Biochemist: The target is a HicB-like antitoxin of toxin-antitoxin system domain-containing protein.

Target sequence: MKLKIYLQPSEEGGYTVIVPSLPGCISEGETKDEAIKNIREAIELYLEPVEDDVLTVSNAEEFELAI

Starting minibinder: NKMKIYLKKMYKEIKKKVKKKISKKILKEIKKILEELANYYLSRRFLKIIKRPITSNLNHKGMSEERALRRIKRLVKIIRSA

This is the structural model for those sequences.
Amino acid sequence: MKLKIYLQPSEEGGYTVIVPSLPGCISEGETKDEAIKNIREAIELYLEPVEDDVLTVSNAEEFELAI
Amino acid sequence: NKMKIYLKKMYKEIKKKVKKKISKKILKEIKKILEELANYYLSRRFLKIIKRPITSNLNHKGMSEERALRRIKRLVKIIRSA
Repeated sequence: MKLKIYLQPSEEGGYTVIVPSLPGCISEGETKDEAIKNIREAIELYLEPVEDDVLTVSNAEEFELAI
Repeated sequence: NKMKIYLKKMYKEIKKKVKKKISKKILKEIKKILEELANYYLSRRFLKIIKRPITSNLNHKGMSEERALRRIKRLVKIIRSA
């Protein structure tokens, strides 16, 4: 899977990196290489399944789908 | 309540990983940031990804804790506008 990232200089120094297809997935680094390394970690954490115990869905069936 | 327990655990992890001496004022601001992010639909994801920027900035040698907080708040502002 390939994801677009946007890397931009920060006014406070270093680089900010965002993933436009993953809202709020952001990281930073002091160099471009560091920022790219950090956004890879952020993407992995962002996509990691979370325990979903806050949604209550009435009249619904639950299934698991392997991807 | 589960979110409150999660936030308390995350705050403890941040304090443990922060090796520089940081004022109580700055630590209070970090706690407020975590609470703010917890109010978002994708809150667990935001909280997971912000941990590294928080600890890295607070541990940055040659950077004041005030500048470190500004860098953290800048990232949070971008998250909020996404």

All structures and outcomes here are computed predictions, with nothing measured in a lab.

The first step puts lysine in place of both Arg45 and Arg71 of the binder. What happens?

Structural biologist: Arg45 rests against the target's Tyr46 and hydrogen-bonds to its backbone, while Arg71 engages target Glu12 and Glu30. The pair is strongly disfavored by the calculation, and no reliable pose emerges. Charge is preserved, so arginine's reach or hydrogen bonding probably matters at one or both sites.

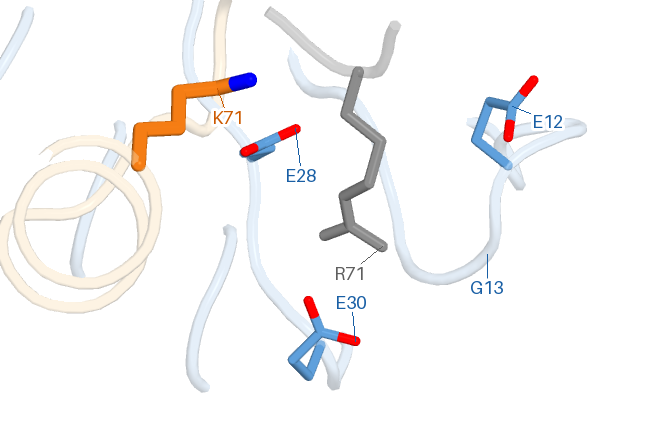
Lysine (orange) in place of Arg71 (gray), overlaid on the earlier pose, with target Glu12 and Glu30 (blue). In every panel, a dashed line is a polar contact in that particular model; only those that persist from model to model count as bonds in the text.

Biochemist: What about methionine in place of Arg45, with histidine in place of Arg74?

Structural biologist: Arg45 meets target Tyr46; Arg74 touches target Ser10 and hydrogen-bonds to Thr16. The calculation strongly disfavors this step. The binder's placement becomes uncertain, perhaps because both contacting helices lose a charged hydrogen-bond donor.

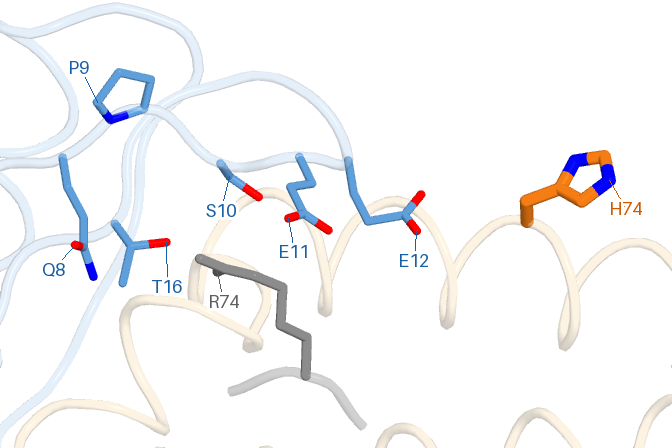
Histidine in place of Arg74, overlaid on the earlier pose near target Ser10 and Thr16.

Biochemist: And isoleucine in place of Arg74, alone?

Structural biologist: That replaces the helix 4 partner of target Ser10 and Thr16, and it is disfavored. No dependable contacts are predicted, but isoleucine's side chain cannot hydrogen-bond to threonine, which may explain the cost.

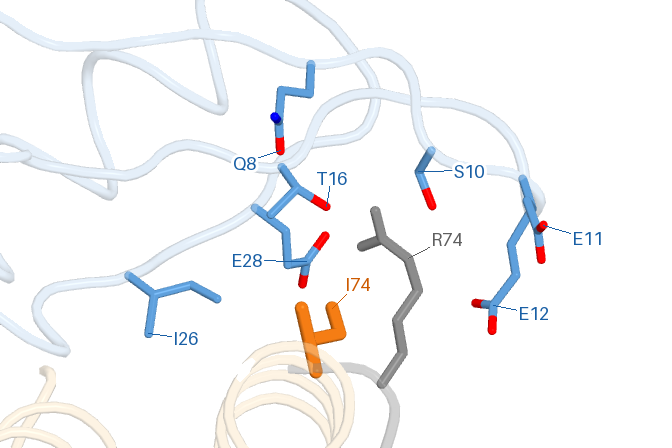
Isoleucine in place of Arg74, near target Ser10, Glu12 and Thr16.

Biochemist: How does glutamate in place of Arg45 fare?

Structural biologist: The arginine reaches from helix 3 to the backbone of target Tyr46. Reversing its charge is heavily disfavored, leaving no trustworthy pose. Glutamate cannot donate that hydrogen bond, and nearby target acids probably repel it.

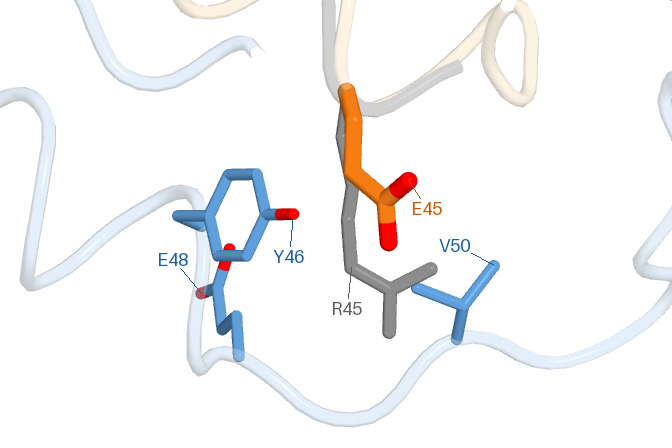
Glutamate in place of Arg45, beside target Tyr46, Glu48 and Val50.

Biochemist: Suppose we take valine in place of Ile49 and tyrosine in place of Ile79?

Structural biologist: Ile49 nestles among the target's Cys25, Ala42 and Tyr46, and Ile79 lies against its Gly24 and Ile26. The calculation disfavors the combination and gives no clear placement. Valine may underfill one site, or tyrosine crowd the other.

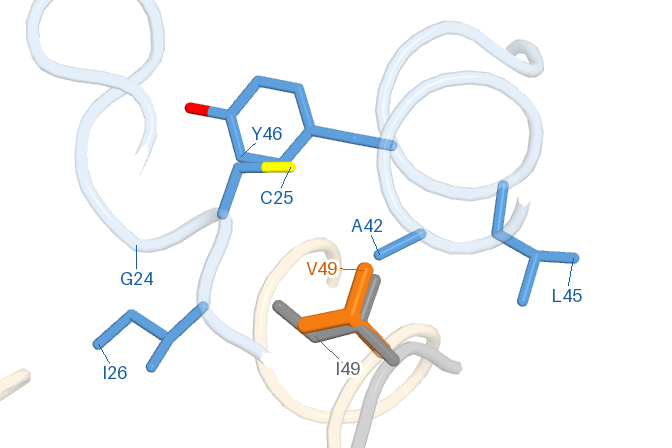
Valine in place of Ile49, among target Cys25, Ala42 and Tyr46.

Biochemist: What comes of lysine in place of both Arg52 and His60?

Structural biologist: Arg52 touches target Asn38 and forms a salt bridge with Glu41, while His60, in a loop, only grazes target Glu30. The result is about even, so the starting design remains the incumbent. Lys52 keeps the bridge and hydrogen-bonds to Asn38, and Lys60 pairs with Glu30. Lysine seems adequate at 52, at least in this company.

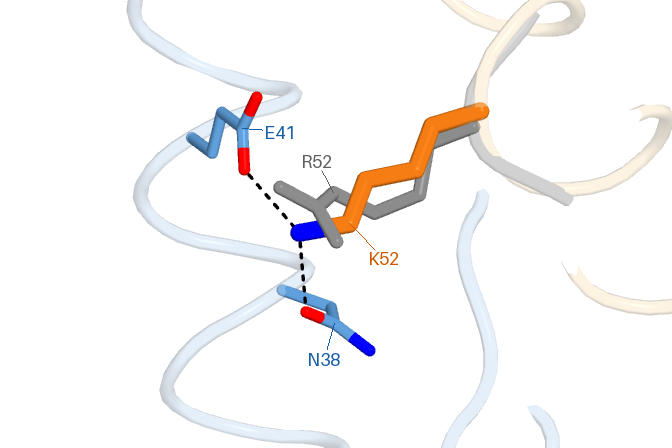
Lysine in place of Arg52, with target Asn38 and Glu41.

Biochemist: And glutamine in place of Arg52, with lysine in place of Arg71?

Structural biologist: Those arginines pair with target Glu41 and Glu30, respectively. This step is strongly disfavored, and the pose is unresolved. Glutamine gives up a charge, but Lys71 now appears in two poor variants, so either substitution could be responsible.

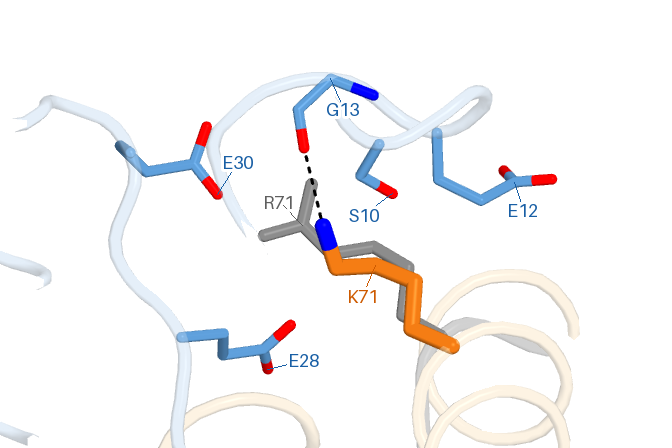
Lysine in place of Arg71, near target Glu12, Glu28 and Glu30.

Biochemist: What about glutamine in place of Ile49 and arginine in place of Asn57?

Structural biologist: Ile49 occupies the nonpolar patch around target Ala42, and Asn57 hydrogen-bonds to target Glu28. The calculation disfavors the pair by a wide margin, without settling on an arrangement. Burying a polar amide could be costly, as could extra length at 57.

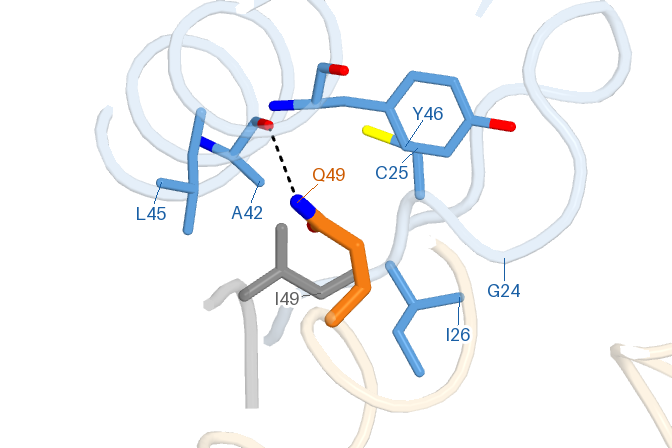
Glutamine in place of Ile49, near target Cys25, Ala42 and Tyr46.

Biochemist: How about arginine in place of Ser56 and glutamine in place of Ala82?

Structural biologist: Ser56 has no consistent partner, and Ala82 touches target Pro23. The pair is favored by the calculation and becomes the incumbent. Arg56 bridges the target's Glu28 and Glu41, hydrogen-bonds to Ser27 and leans on Asn38. Gln82 keeps Pro23 and adds a hydrogen bond to the target's Gly24 backbone. A cation between two acids looks useful, though either substitution may contribute.

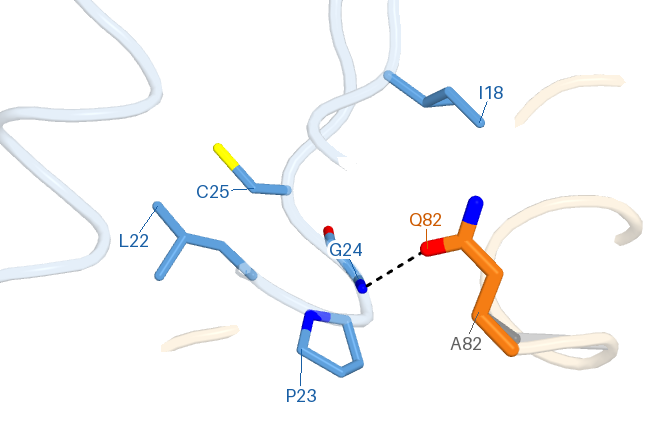
Glutamine in place of Ala82, beside target Pro23 and Gly24.

Biochemist: On that background, what does tyrosine in place of Arg52 do?

Structural biologist: Arg52 still pairs with target Glu41. Tyrosine is disfavored. Its ring settles against target Leu45, but both binder positions 52 and 56 lose their bridges to Glu41, suggesting that packing cannot make up for charge here.

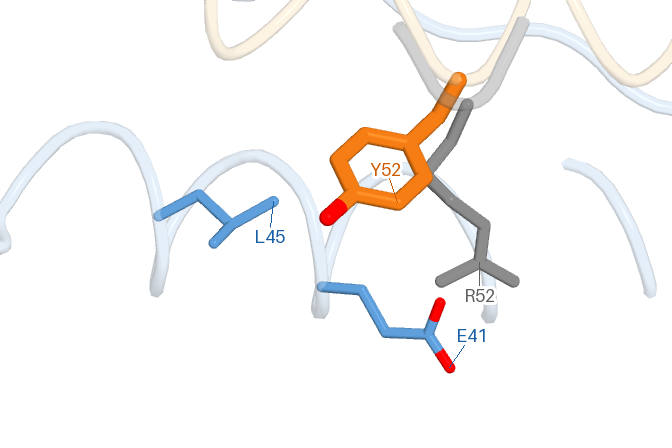
Tyrosine in place of Arg52, with target Glu41 and Leu45.

Biochemist: And histidine in place of Met3, with lysine in place of Arg67?

Structural biologist: Met3 just brushes target Asp52, while Arg67 holds target Glu12 by both backbone and carboxylate. The calculation disfavors this step. His3 finds no lasting contact; Lys67 keeps the backbone bond but drops the salt bridge, and binder Arg71 loses its bond to the same backbone. Lysine's shorter reach may be the cause, though it is not isolated.

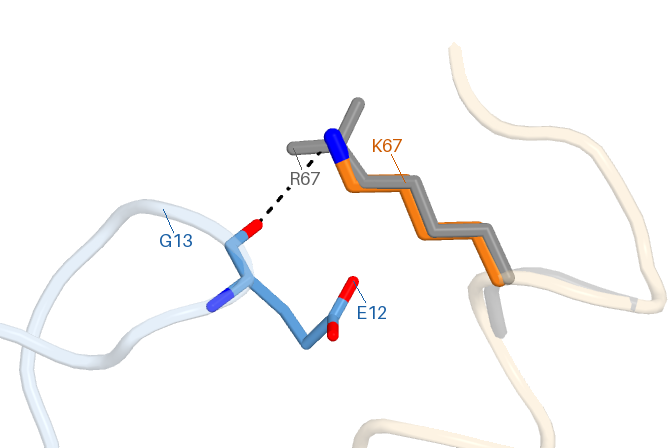
Lysine in place of Arg67, beside target Glu12 and Gly13.

Biochemist: What follows from lysine in place of Asn57 and serine in place of Gln82?

Structural biologist: In the incumbent, Asn57 only skims target Glu28, and Gln82 contacts target Pro23 and Gly24. The variant is strongly disfavored and cannot be placed reliably. Serine may be too short for the backbone bond, or a long cation may suit position 57 poorly, as the earlier arginine variant also hints.

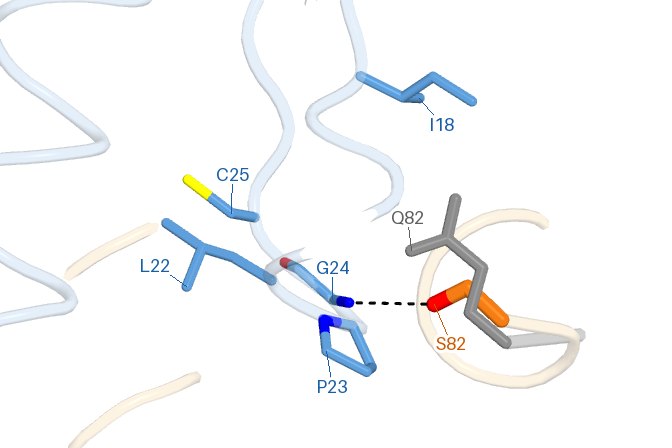
Serine in place of Gln82, near target Pro23 and Gly24.

Biochemist: What about tyrosine in place of both Arg44 and Arg56?

Structural biologist: Arg44 pairs with the target's Asp52, and Arg56 with its Glu28 and Glu41. The tyrosines are disfavored by the calculation. Tyr44 lies against target Val50 and Glu51, while Tyr56 hydrogen-bonds to target Glu30 and Glu34. These neutral contacts apparently fail to repay the lost salt bridges.

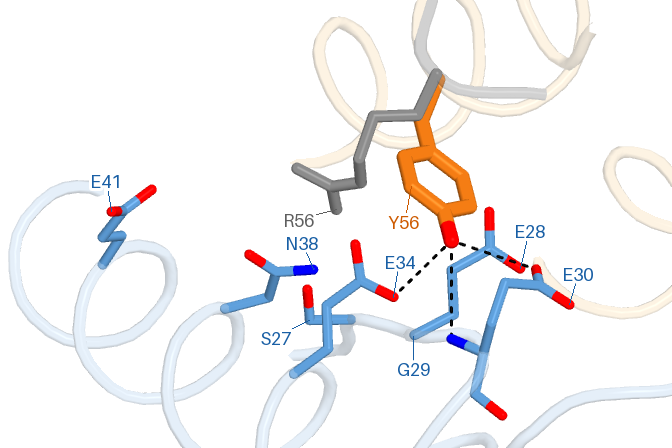
Tyrosine in place of Arg56, among target Glu28, Glu30, Glu34 and Glu41.

Biochemist: And leucine in place of Phe46, with lysine in place of Ile79?

Structural biologist: Binder Phe46 touches target Gly24 and Tyr46, and Ile79 rests on target Ile26. The calculation disfavors the pair. Leu46 retains only Tyr46, while Lys79 keeps Ile26 and hydrogen-bonds to the Gly24 backbone. Putting a charge against that nonpolar surface may cost more than the bond returns.

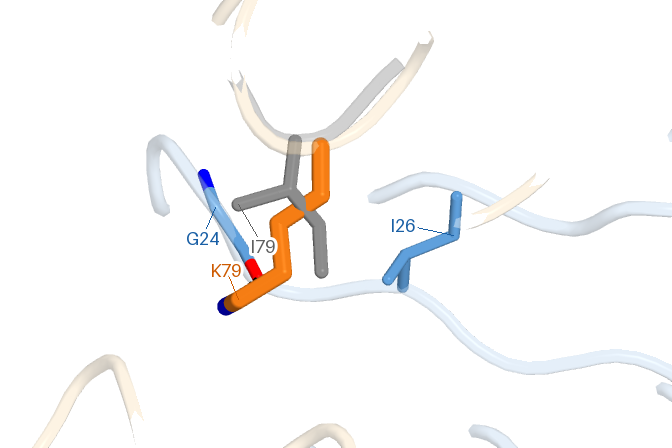
Lysine in place of Ile79, with target Gly24 and Ile26.

Biochemist: How do lysine in place of Phe46 and arginine in place of His60 fare?

Structural biologist: Phe46 has those same contacts, and His60 now hydrogen-bonds to target Glu30. This step is favored, and both substitutions join the incumbent. Lys46 touches only target Gly24, whereas Arg60 lies along Glu30 and bridges target Glu28 and Glu34. Added positive charge plausibly suits this acidic target, though the credit cannot be divided.

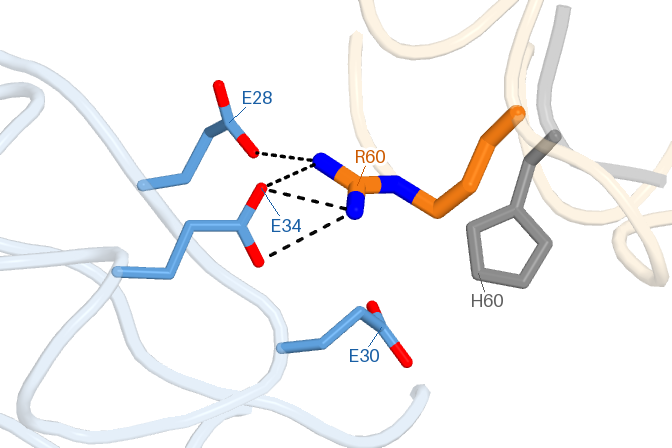
Arginine in place of His60, near target Glu28, Glu30 and Glu34.

Biochemist: What about valine in place of Arg45 and histidine in place of Arg74?

Structural biologist: Here Arg45 bonds to the target backbone at Tyr46 and Glu48 and pairs with Asp53; Arg74 bridges target Glu11 and Glu12. The calculation strongly disfavors the change. Val45 merely rests on Tyr46, and His74 hardly reaches target Thr16. The lost polar contacts are the likely cause, consistent with the single substitutions at both sites.

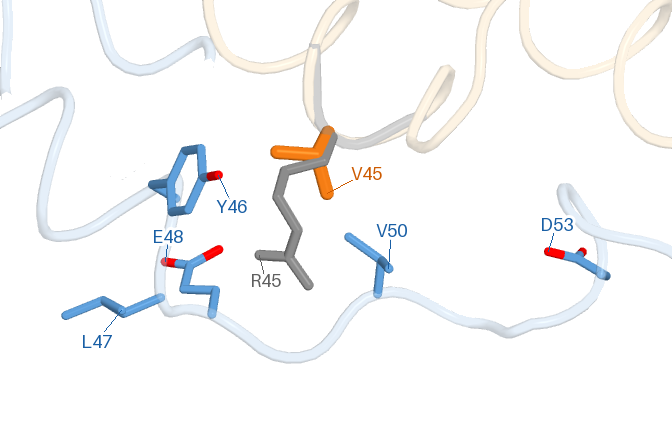
Valine in place of Arg45, near target Tyr46, Glu48 and Asp53.

Biochemist: And glutamine in place of Arg44, alone?

Structural biologist: Arg44 forms salt bridges with target Glu51 and Asp52. Glutamine is disfavored. It preserves the packing and the bond from its own backbone to Asp52, which points to the missing charge as the problem.

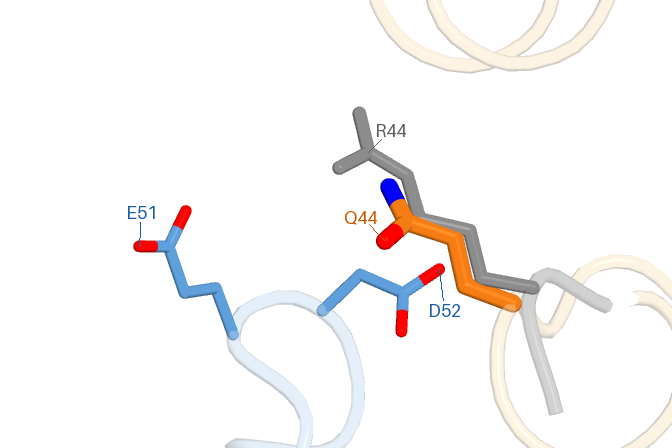
Glutamine in place of Arg44, beside target Glu51 and Asp52.

Biochemist: What does arginine in place of Lys48 do?

Structural biologist: Binder Lys48 hydrogen-bonds to the target backbone at Leu45 and Glu48. The calculation has no real preference, so the incumbent keeps lysine. Arginine makes the same bonds, suggesting that either cation can serve the carbonyls at the end of this target helix.

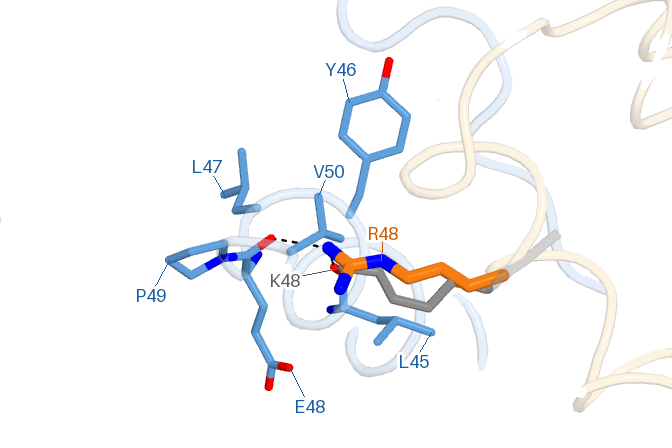
Arginine in place of Lys48, with target Leu45, Glu48 and Val50.

Biochemist: And leucine in place of Pro53?

Structural biologist: Pro53, within helix 3, sits against target Glu28. Leucine is favored by the calculation and is carried forward. It only grazes target Ile26, Ser27 and Glu28, so its contacts do not explain the gain. Removing proline may let the helix form more regularly.

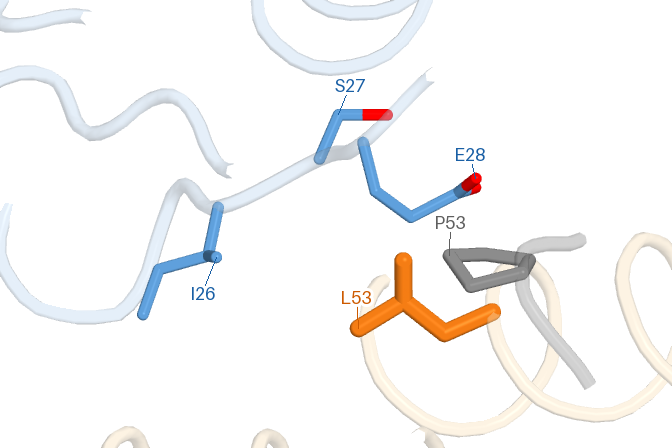
Leucine in place of Pro53, near target Ile26, Ser27 and Glu28.

Biochemist: Which design comes out best overall?

Structural biologist: The one carrying Lys46, Leu53, Arg56, Arg60 and Gln82. It is strongly favored over the start, with a confidently predicted interface.

Its sequence is: NKMKIYLKKMYKEIKKKVKKKISKKILKEIKKILEELANYYLSRRKLKIIKRLITRNLNRKGMSEERALRRIKRLVKIIRSQ

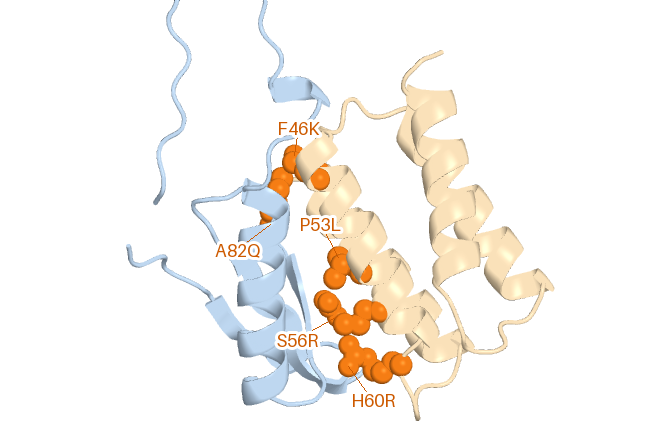
The final complex, with the target pale blue, the binder pale orange and side chains that differ from the start as orange spheres.

Biochemist: So what does this target want from a binder?

Structural biologist: The predictions favor long cations around a nonpolar center. On binder helix 3, Arg44 and Arg45 face the target's acidic stretch from Glu51 to Asp53, Arg52 and Arg56 share its Glu41, and lysine or arginine at 48 bonds to its backbone. Binder Arg60 in the loop, with Arg67, Arg71 and Arg74 on helix 4, covers target Glu12, Glu28, Glu30 and Glu34.

In the center, the preferred design keeps Ile49 against target Ala42 and Tyr46, and Ile78 and Ile79 against target Ile26. It also has a helix-friendly residue at 53 and a glutamine at 82 that reaches the target backbone.

The predictions argue most directly against an acid at binder position 45 and neutral replacements at 44, 52 or 74. Paired substitutions, which are weaker evidence, also caution against lysine at 67 or 71, long cations at 57, and changing the size or polarity of Ile49 and Ile79.